# Side-chain edits in a minibinder against a STAS/SEC14 domain-containing protein

The binder covers a largely loop-built surface of a STAS/SEC14 domain-containing protein, where exposed aromatic side chains lie near acidic residues, a short stretch of helix and the loop that follows it.

Target sequence (possibly one domain of the protein): MKISTTQKRLEELSEIKYEVHIGKSSEVNYLEIMVLKFMGVYGFGSTGNSDAIFMRAIGEAVLEAWEPGALIIDLSELSYEWGDQLEYVFGMGSYKYRDMPFPIALIVGDKSEEAIRTLLVGIKSTKGLNEIGWVFKEISDAWNYIETKLKEYDSQKLL

Starting minibinder, 82 residues: GSNFSVYEVMPDFLKALRKILAKEDMSDEDAYLAFDILGERGEEIAEEAKEEGDSEEEAREKLDDYLESDEAEDIIEEVKNR

This is the structural model for those sequences.
Amino acid sequence: MKISTTQKRLEELSEIKYEVHIGKSSEVNYLEIMVLKFMGVYGFGSTGNSDAIFMRAIGEAVLEAWEPGALIIDLSELSYEWGDQLEYVFGMGSYKYRDMPFPIALIVGDKSEEAIRTLLVGIKSTKGLNEIGWVFKEISDAWNYIETKLKEYDSQKLL
Amino acid sequence: GSNFSVYEVMPDFLKALRKILAKEDMSDEDAYLAFDILGERGEEIAEEAKEEGDSEEEAREKLDDYLESDEAEDIIEEVKNR
Repeated sequence: MKISTTQKRLEELSEIKYEVHIGKSSEVNYLEIMVLKFMGVYGFGSTGNSDAIFMRAIGEAVLEAWEPGALIIDLSELSYEWGDQLEYVFGMGSYKYRDMPFPIALIVGDKSEEAIRTLLVGIKSTKGLNEIGWVFKEISDAWNYIETKLKEYDSQKLL
Repeated sequence: GSNFSVYEVMPDFLKALRKILAKEDMSDEDAYLAFDILGERGEEIAEEAKEEGDSEEEAREKLDDYLESDEAEDIIEEVKNR
């Protein structure tokens, strides 16, 4: 039997860099909140598909590794202009946390906010970024949203 | 090097394209399809301009001209009539 393999590395998919930061929830002190930050350039249109695959794979891996009670995806230093596969990234953790609440917030930056807005609400929509509910421009607002959601779920005994 | 980066000229082009498509009588789904097609064509135009040694200003003019072109209009009309 002849076996042929080729070595692969996840970093072949994308030049995007990531950082993981974890803090304790002040409202639900037995839970942690993960901030997963992506930095760099998301490729235009279908060129960004491998970036989305990378970002989703990293996301699933870090969620498995640290198992936070909530997630903030920080795109404030990501350049993103278009490509519908970025929405696939926002589905990270959906299977792992399928039987419990898992609040997610998104942070956008100046080089991504309009493109992300139209990705989420449509090109023809006049709905502003601030009307999306889980999307923010500042970490403090995203964190407060997450704390509010965690407190709500804890009071309902869903955690 | 080039006189410009494609990533520096494309945001304004895509903003203008979104504005055009927002006014079209088409579904959000069709608008995004047209946006994707015209966006890829715009990227090709910008890359060609870069390879030809165009200035940033010349590349932006070519992109603006494309949005007014018969080819862009034909693509939009074809998507609308699918």

The binder's first two helices rest against target Val41 and Phe44, Glu81 and Trp82, helical Ala115 and Thr118, and loop residues Ile123 and Lys124. All structures and binding effects come from computer modelling, not from measurement. Each mutant is compared with the parent sequence, the best design up to that point.

## The Lys124 loop and the aromatic patch

The first mutant combines Y7R and D28E. Binder Tyr7 rests on target Val41 and Phe44, and binder Asp28 on target Lys124. The pair is predicted to be advantageous and becomes the parent sequence. Arg7 keeps the packing and adds hydrogen bonds to target Tyr42 and Ser79. Glu28 lies along target Gly122 to Lys124 and hydrogen-bonds to the backbone of Ile123, Lys124 and Ser125, probably because its extra methylene brings the carboxylate within reach. Either edit could account for the gain.

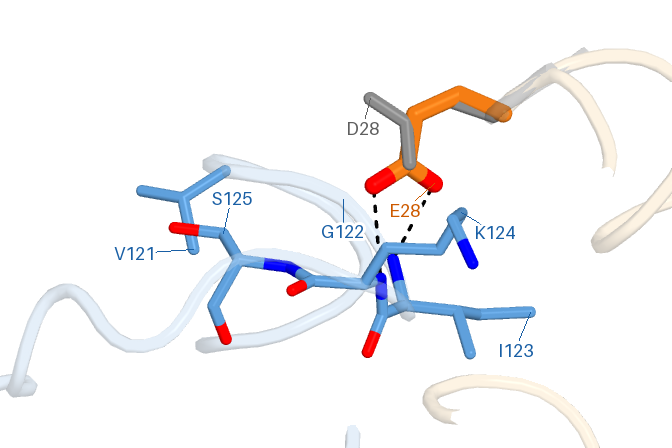
D28E beside target Val121 to Ser125, with the old side chain in gray, the new one in orange and target residues in blue. Only one of the repeated predictions is pictured each time, with dashes for its possible hydrogen bonds; the text counts only contacts that most of the models share.

E28A and E43D shorten two binder glutamates, one bonded to that loop and the other lying on target Phe44. The result is computed to be strongly unfavorable. Asp43 still meets Phe44, but Ala28 only grazes Lys124, making the lost backbone bonds the likelier cause.

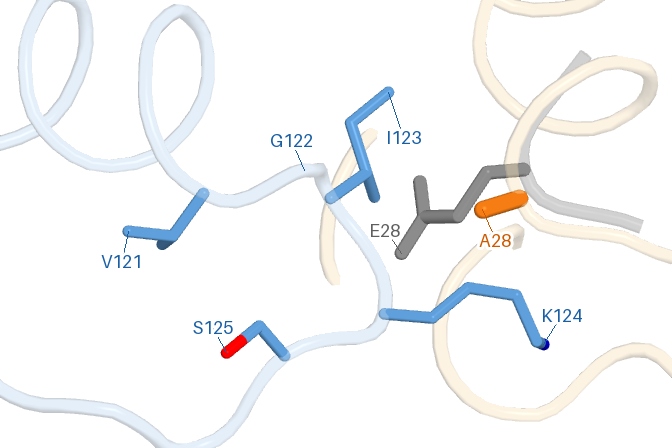
E28A beside target Val121 to Ser125.

P11H and R18S alter the first helix. Binder Pro11 touches target Glu81, while binder Arg18 packs on target Ala115 and hydrogen-bonds to Thr118 and the Glu81 backbone. This mutant underperforms in silico. His11 contacts target Lys111 instead, and Ser18 makes only glancing contacts, apparently too short to bridge Glu81 and Thr118.

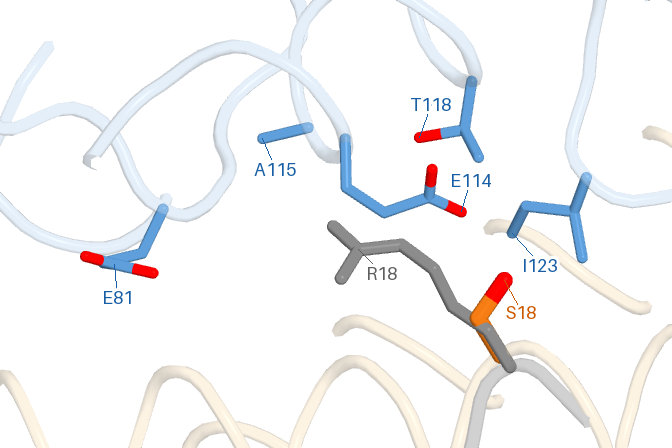
R18S with target Glu81, Glu114, Ala115, Thr118 and Ile123.

R7M and E28D replace the binder residues that hydrogen-bond to target Tyr42 and Ser79 and to the Lys124 loop. A weaker binder is expected. Met7 retains only packing on target Phe44, and Asp28 bonds to the backbone of Lys124 alone. Aspartate preserves the charge, which suggests that reach matters, although the loss at position 7 may also contribute.

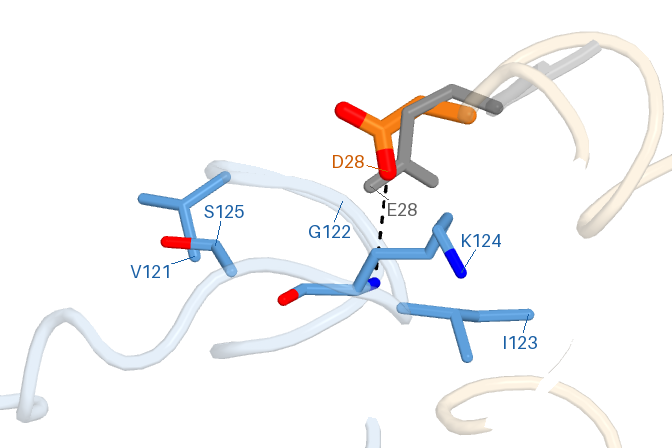
E28D beside target Val121 to Ser125.

Y32E and E43L change the second helix. Binder Tyr32 packs on target Asp84 and Ile123 and bonds to the Asp84 backbone, and binder Glu43 lies on target Phe44. The combination is predicted to be helpful and is carried forward. Glu32 scarcely reaches Ile123, while Leu43 keeps the Phe44 contact. Binder Leu14, Ala31 and Glu40 gain packing on target Phe44, Ile123 and Trp82, respectively. Leucine plausibly suits an aromatic ring better than a carboxylate does, but neither edit is tested alone. The gain comes despite the loss of backbone bonds to target Ser79 and Ser125.

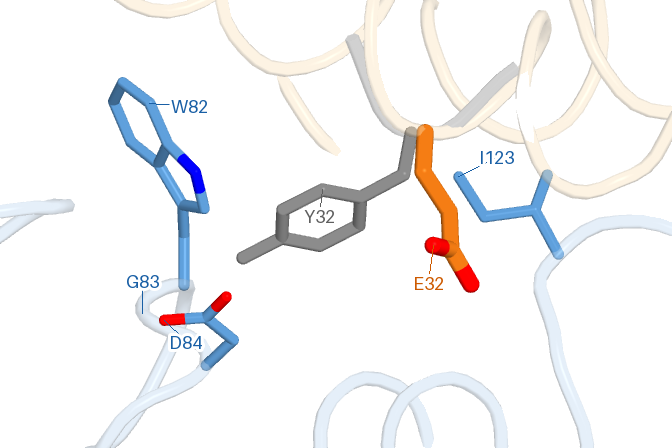
Y32E with target Trp82, Gly83, Asp84 and Ile123.

## The Glu81 region and the binder's helical turn

The next mutant carries M10R and E28Y, replacing a binder methionine on target Phe44 and the glutamate bonded to the Ile123 and Lys124 backbone. It is predicted to be severely damaging. Arg10 forms a salt bridge with target Glu81, but Tyr28 touches only Gly122, and binder Arg7 leaves Val41 and Phe44. The new charge pair evidently fails to offset the lost bonds and packing.

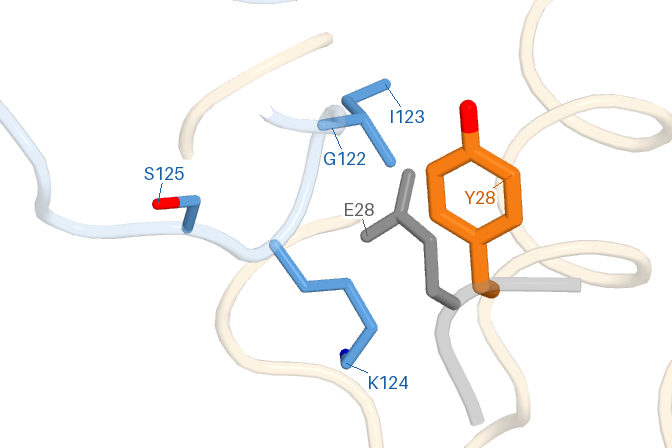
E28Y beside target Gly122 to Ser125.

A22F and L43R involve binder Ala22, whose backbone bonds to target Lys124, and binder Leu43, which sits on target Phe44. Together they are computed to be unfavorable. Phe22 keeps the bond and adds packing on Lys124 and Thr126. Arg43 still touches Phe44, though binder Glu40 loses target Trp82. Returning a charge to the aromatic patch may cost more than the added packing provides.

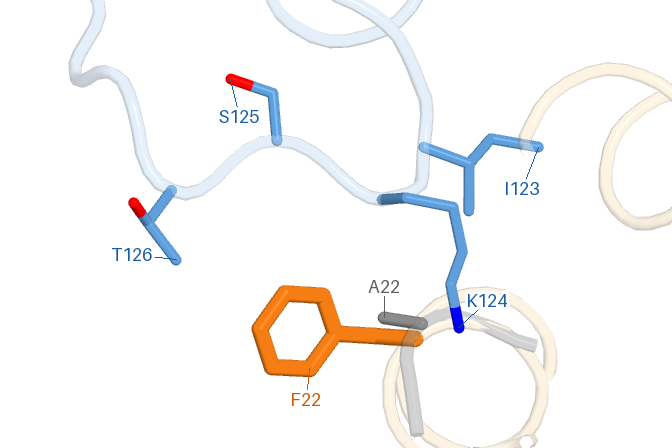
A22F beside target Ile123 to Thr126.

R18I removes the binder arginine linking target Glu81, Ala115 and Thr118, and S27E replaces a binder serine that brushes Lys124. The mutant is expected to be a weaker binder. Ile18 contacts only Thr118, and Glu27 finds no lasting partner. Isoleucine cannot supply arginine's hydrogen bonds, and a new salt bridge from binder Arg7 to target Glu81 does not appear to compensate.

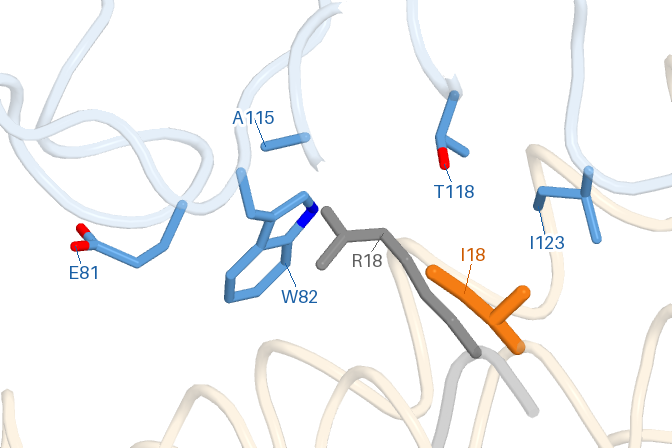
R18I with target Glu81, Trp82, Ala115, Thr118 and Ile123.

A22W and E28L put hydrophobic side chains at two binder positions that hydrogen-bond to the Lys124 loop. This design underperforms by a wide margin in silico. The model cannot place the binder reliably, so contacts offer no explanation, although leucine has no polar group to stand in for the carboxylate.

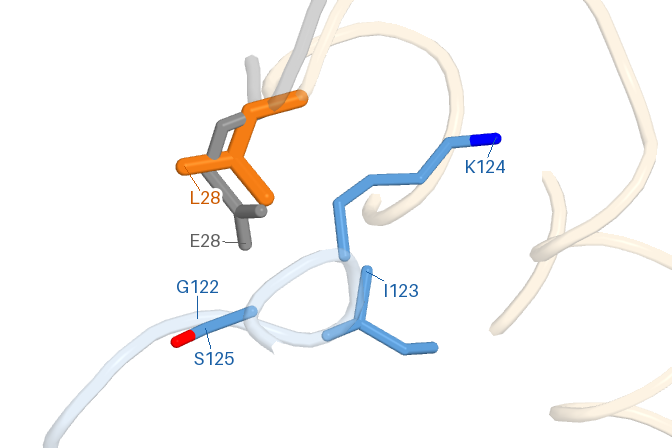
E28L beside target Gly122 to Ser125.

K23R and E28F exchange binder Lys23, at the fringe of target Lys124, and the loop-bound Glu28. The pair is predicted to be harmful. Arg23 remains peripheral, and Phe28 lies against Lys124 and Ser125 without hydrogen bonds. Binder Glu32 picks up a bond to the target Ile123 backbone, seemingly an incomplete replacement.

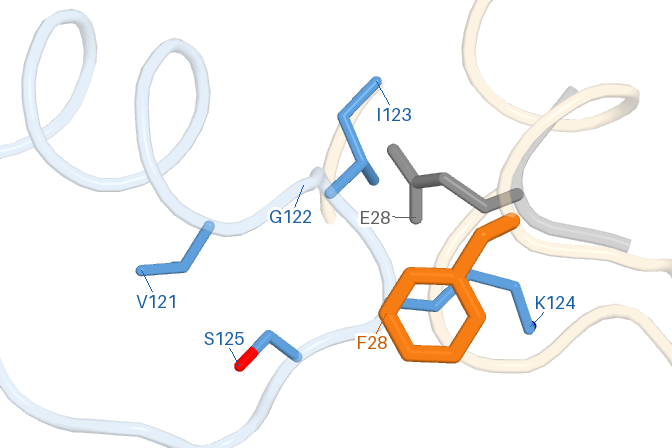
E28F beside target Val121 to Ser125.

In the mutant with A22N and E28V, the affected binder residues are again the alanine bonded to target Lys124 and the glutamate along its loop. The effect is computed to be highly unfavorable. Asn22 preserves the main-chain bond, but Val28 merely packs on Lys124. Binder Arg18 also loses its Ala115 contact and Thr118 bond, suggesting that the disturbance spreads to the target helix.

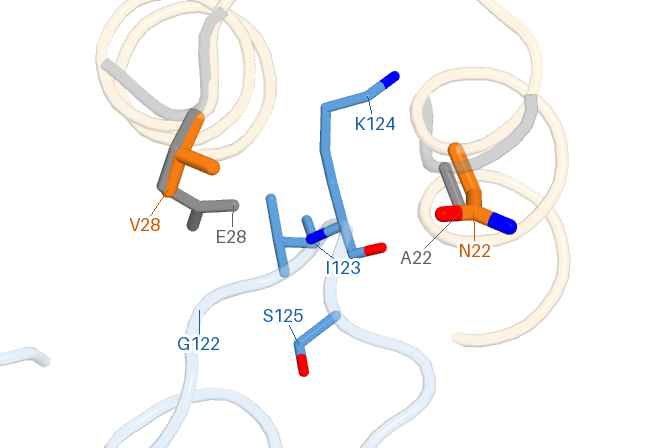
E28V and A22N beside target Gly122 to Ser125.

## The Thr118 helix and neighboring loops

R18E reverses the charge of the binder residue spanning target Glu81 and Thr118, while L43H replaces the binder leucine on target Phe44. A much weaker binder is expected. No dependable bound arrangement emerges. Repulsion between Glu18 and target Glu81 and Glu114 is plausible, but the histidine's share is unknown.

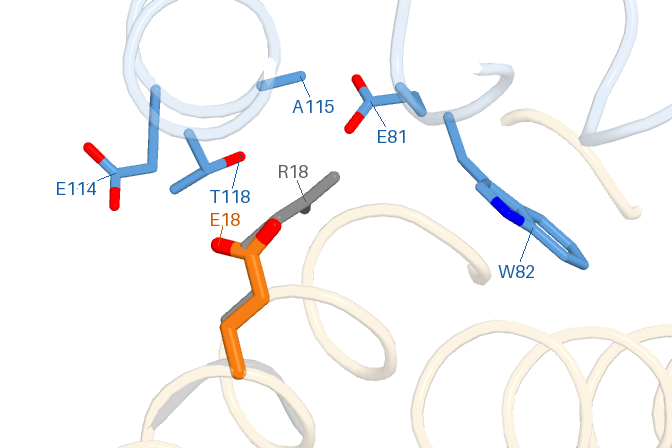
R18E, overlaid on the earlier design's pose, with target Glu81, Trp82, Glu114, Ala115 and Thr118.

E28D shortens the glutamate on the Lys124 loop, and R41E changes binder Arg41, which has no persistent target contact. The mutant is predicted to be damaging. Glu41 likewise stays off the target, whereas Asp28 makes no backbone bonds and hardly meets Lys124. With the other edit outside the interface, this is the clearest indication that position 28 needs glutamate's length as well as its charge.

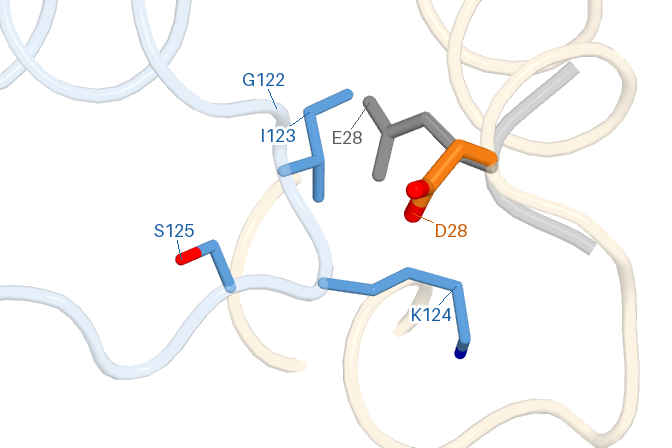
E28D beside target Gly122 to Ser125.

M10L and R18Q replace binder Met10, on target Phe44, and binder Arg18, bonded to target Glu81 and Thr118. They are predicted to be very harmful. The binder's placement becomes uncertain, leaving no contacts to interpret. Glutamine can donate hydrogen bonds, but may lack the reach and charge this acidic region favors.

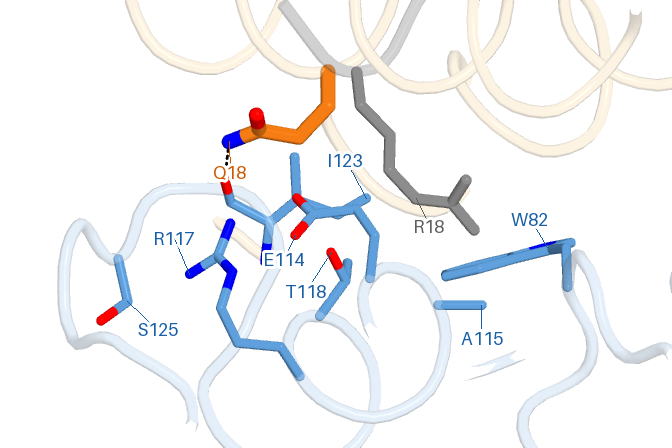
R18Q with target Trp82, Glu114, Ala115, Arg117, Thr118, Ile123 and Ser125.

P11K and E28L change the binder proline against target Glu81 and the glutamate against the Lys124 loop. The combination underperforms in silico. Lys11 packs on Glu81 without forming a salt bridge, and Leu28 touches Gly122 and Lys124 without bonding. Binder Leu21 and Met26 gain contacts with the loop, but these apparently do not make up for the carboxylate.

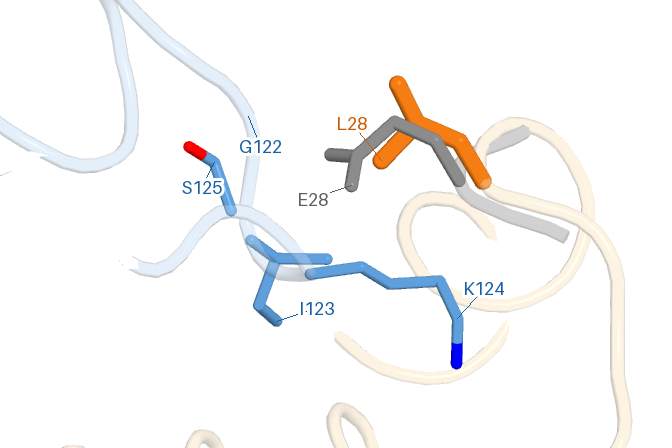
E28L beside target Gly122 to Ser125.

## The Trp82 and Phe44 surface

L21I and F35D affect binder Leu21, whose backbone bonds to target Lys124, and binder Phe35, which packs on target Trp82 and Ile123. The outcome is computed to be markedly unfavorable. Ile21 keeps its bond, but Asp35 loses Trp82, and binder Arg18 releases Ala115 and its bond to Thr118. A small charged group between two hydrophobic side chains is the probable problem.

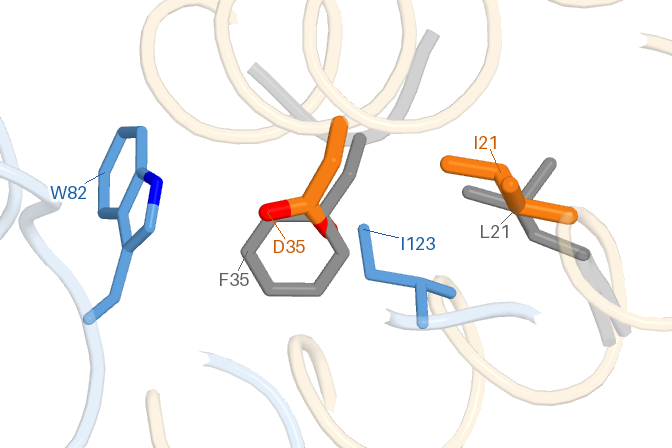
F35D and L21I with target Trp82 and Ile123.

L14F enlarges a binder leucine on target Phe44 and Trp82, and E24G removes the side chain from a binder loop residue whose backbone bonds to target Lys124. This mutant outperforms the parent sequence in silico and replaces it. Phe14 packs on Phe44 and Glu81, and Gly24 retains the bond. Binder Arg18 gains a salt bridge to Glu81, Glu32 reaches Trp82, and Phe35 reaches Phe44. Meanwhile, binder Arg7 and Met10 leave Phe44, and Pro11 leaves Glu81. A closer aromatic cluster may explain the gain, though glycine could also ease the binder's turn.

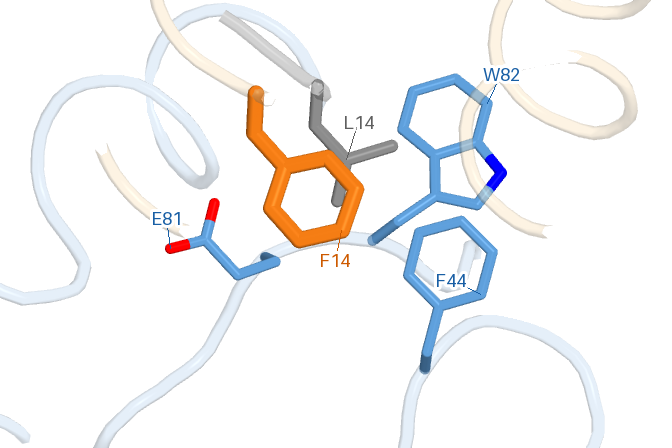
L14F with target Phe44, Glu81 and Trp82.

## What the predictions favor

The best design carries Y7R, L14F, E24G, D28E, Y32E and E43L. It has a confidently modelled interface and is expected to be a much stronger binder than the starting design.

Its sequence is: GSNFSVREVMPDFFKALRKILAKGDMSEEDAELAFDILGERGLEIAEEAKEEGDSEEEAREKLDDYLESDEAEDIIEEVKNR

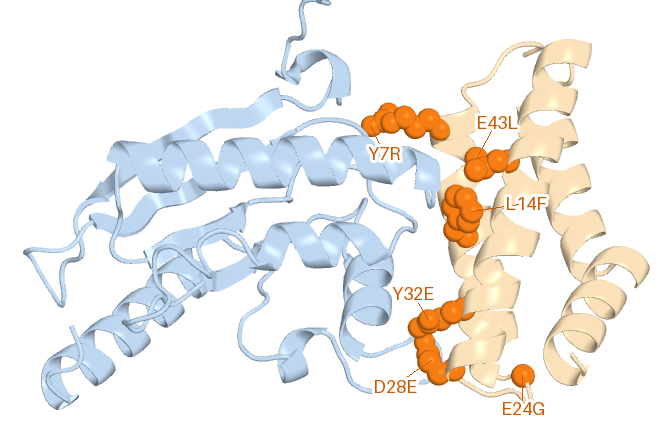
The whole final complex, with the target in pale blue, the binder in pale orange and side chains that differ from the start as orange spheres.

The predictions favor two polar anchors beside a hydrophobic patch. Binder position 28 calls for glutamate, long enough to bond to the backbone of target Ile123 and Lys124. Position 18 calls for arginine, which pairs with target Glu81 and bonds to Thr118. Every mutant that replaces either anchor is predicted to lose ground, although each also carries a second edit.

Binder Phe14, Phe35 and Leu43 provide nonpolar cover for target Phe44, with Phe35 also spanning Trp82 and Ile123, and binder Asp36 hydrogen-bonds to Trp82. Binder positions 21, 22 and 24 hold target Lys124 through their main chain, so the shape of the turn probably matters more than side-chain size. Arg7 and Glu32 belong to favorable pairs of edits but keep only limited packing, on target Val41 and Trp82, respectively.

The predictions argue against shorter, aliphatic or aromatic residues at binder position 28, neutral or acidic residues at 18, and charged residues at 35 or 43.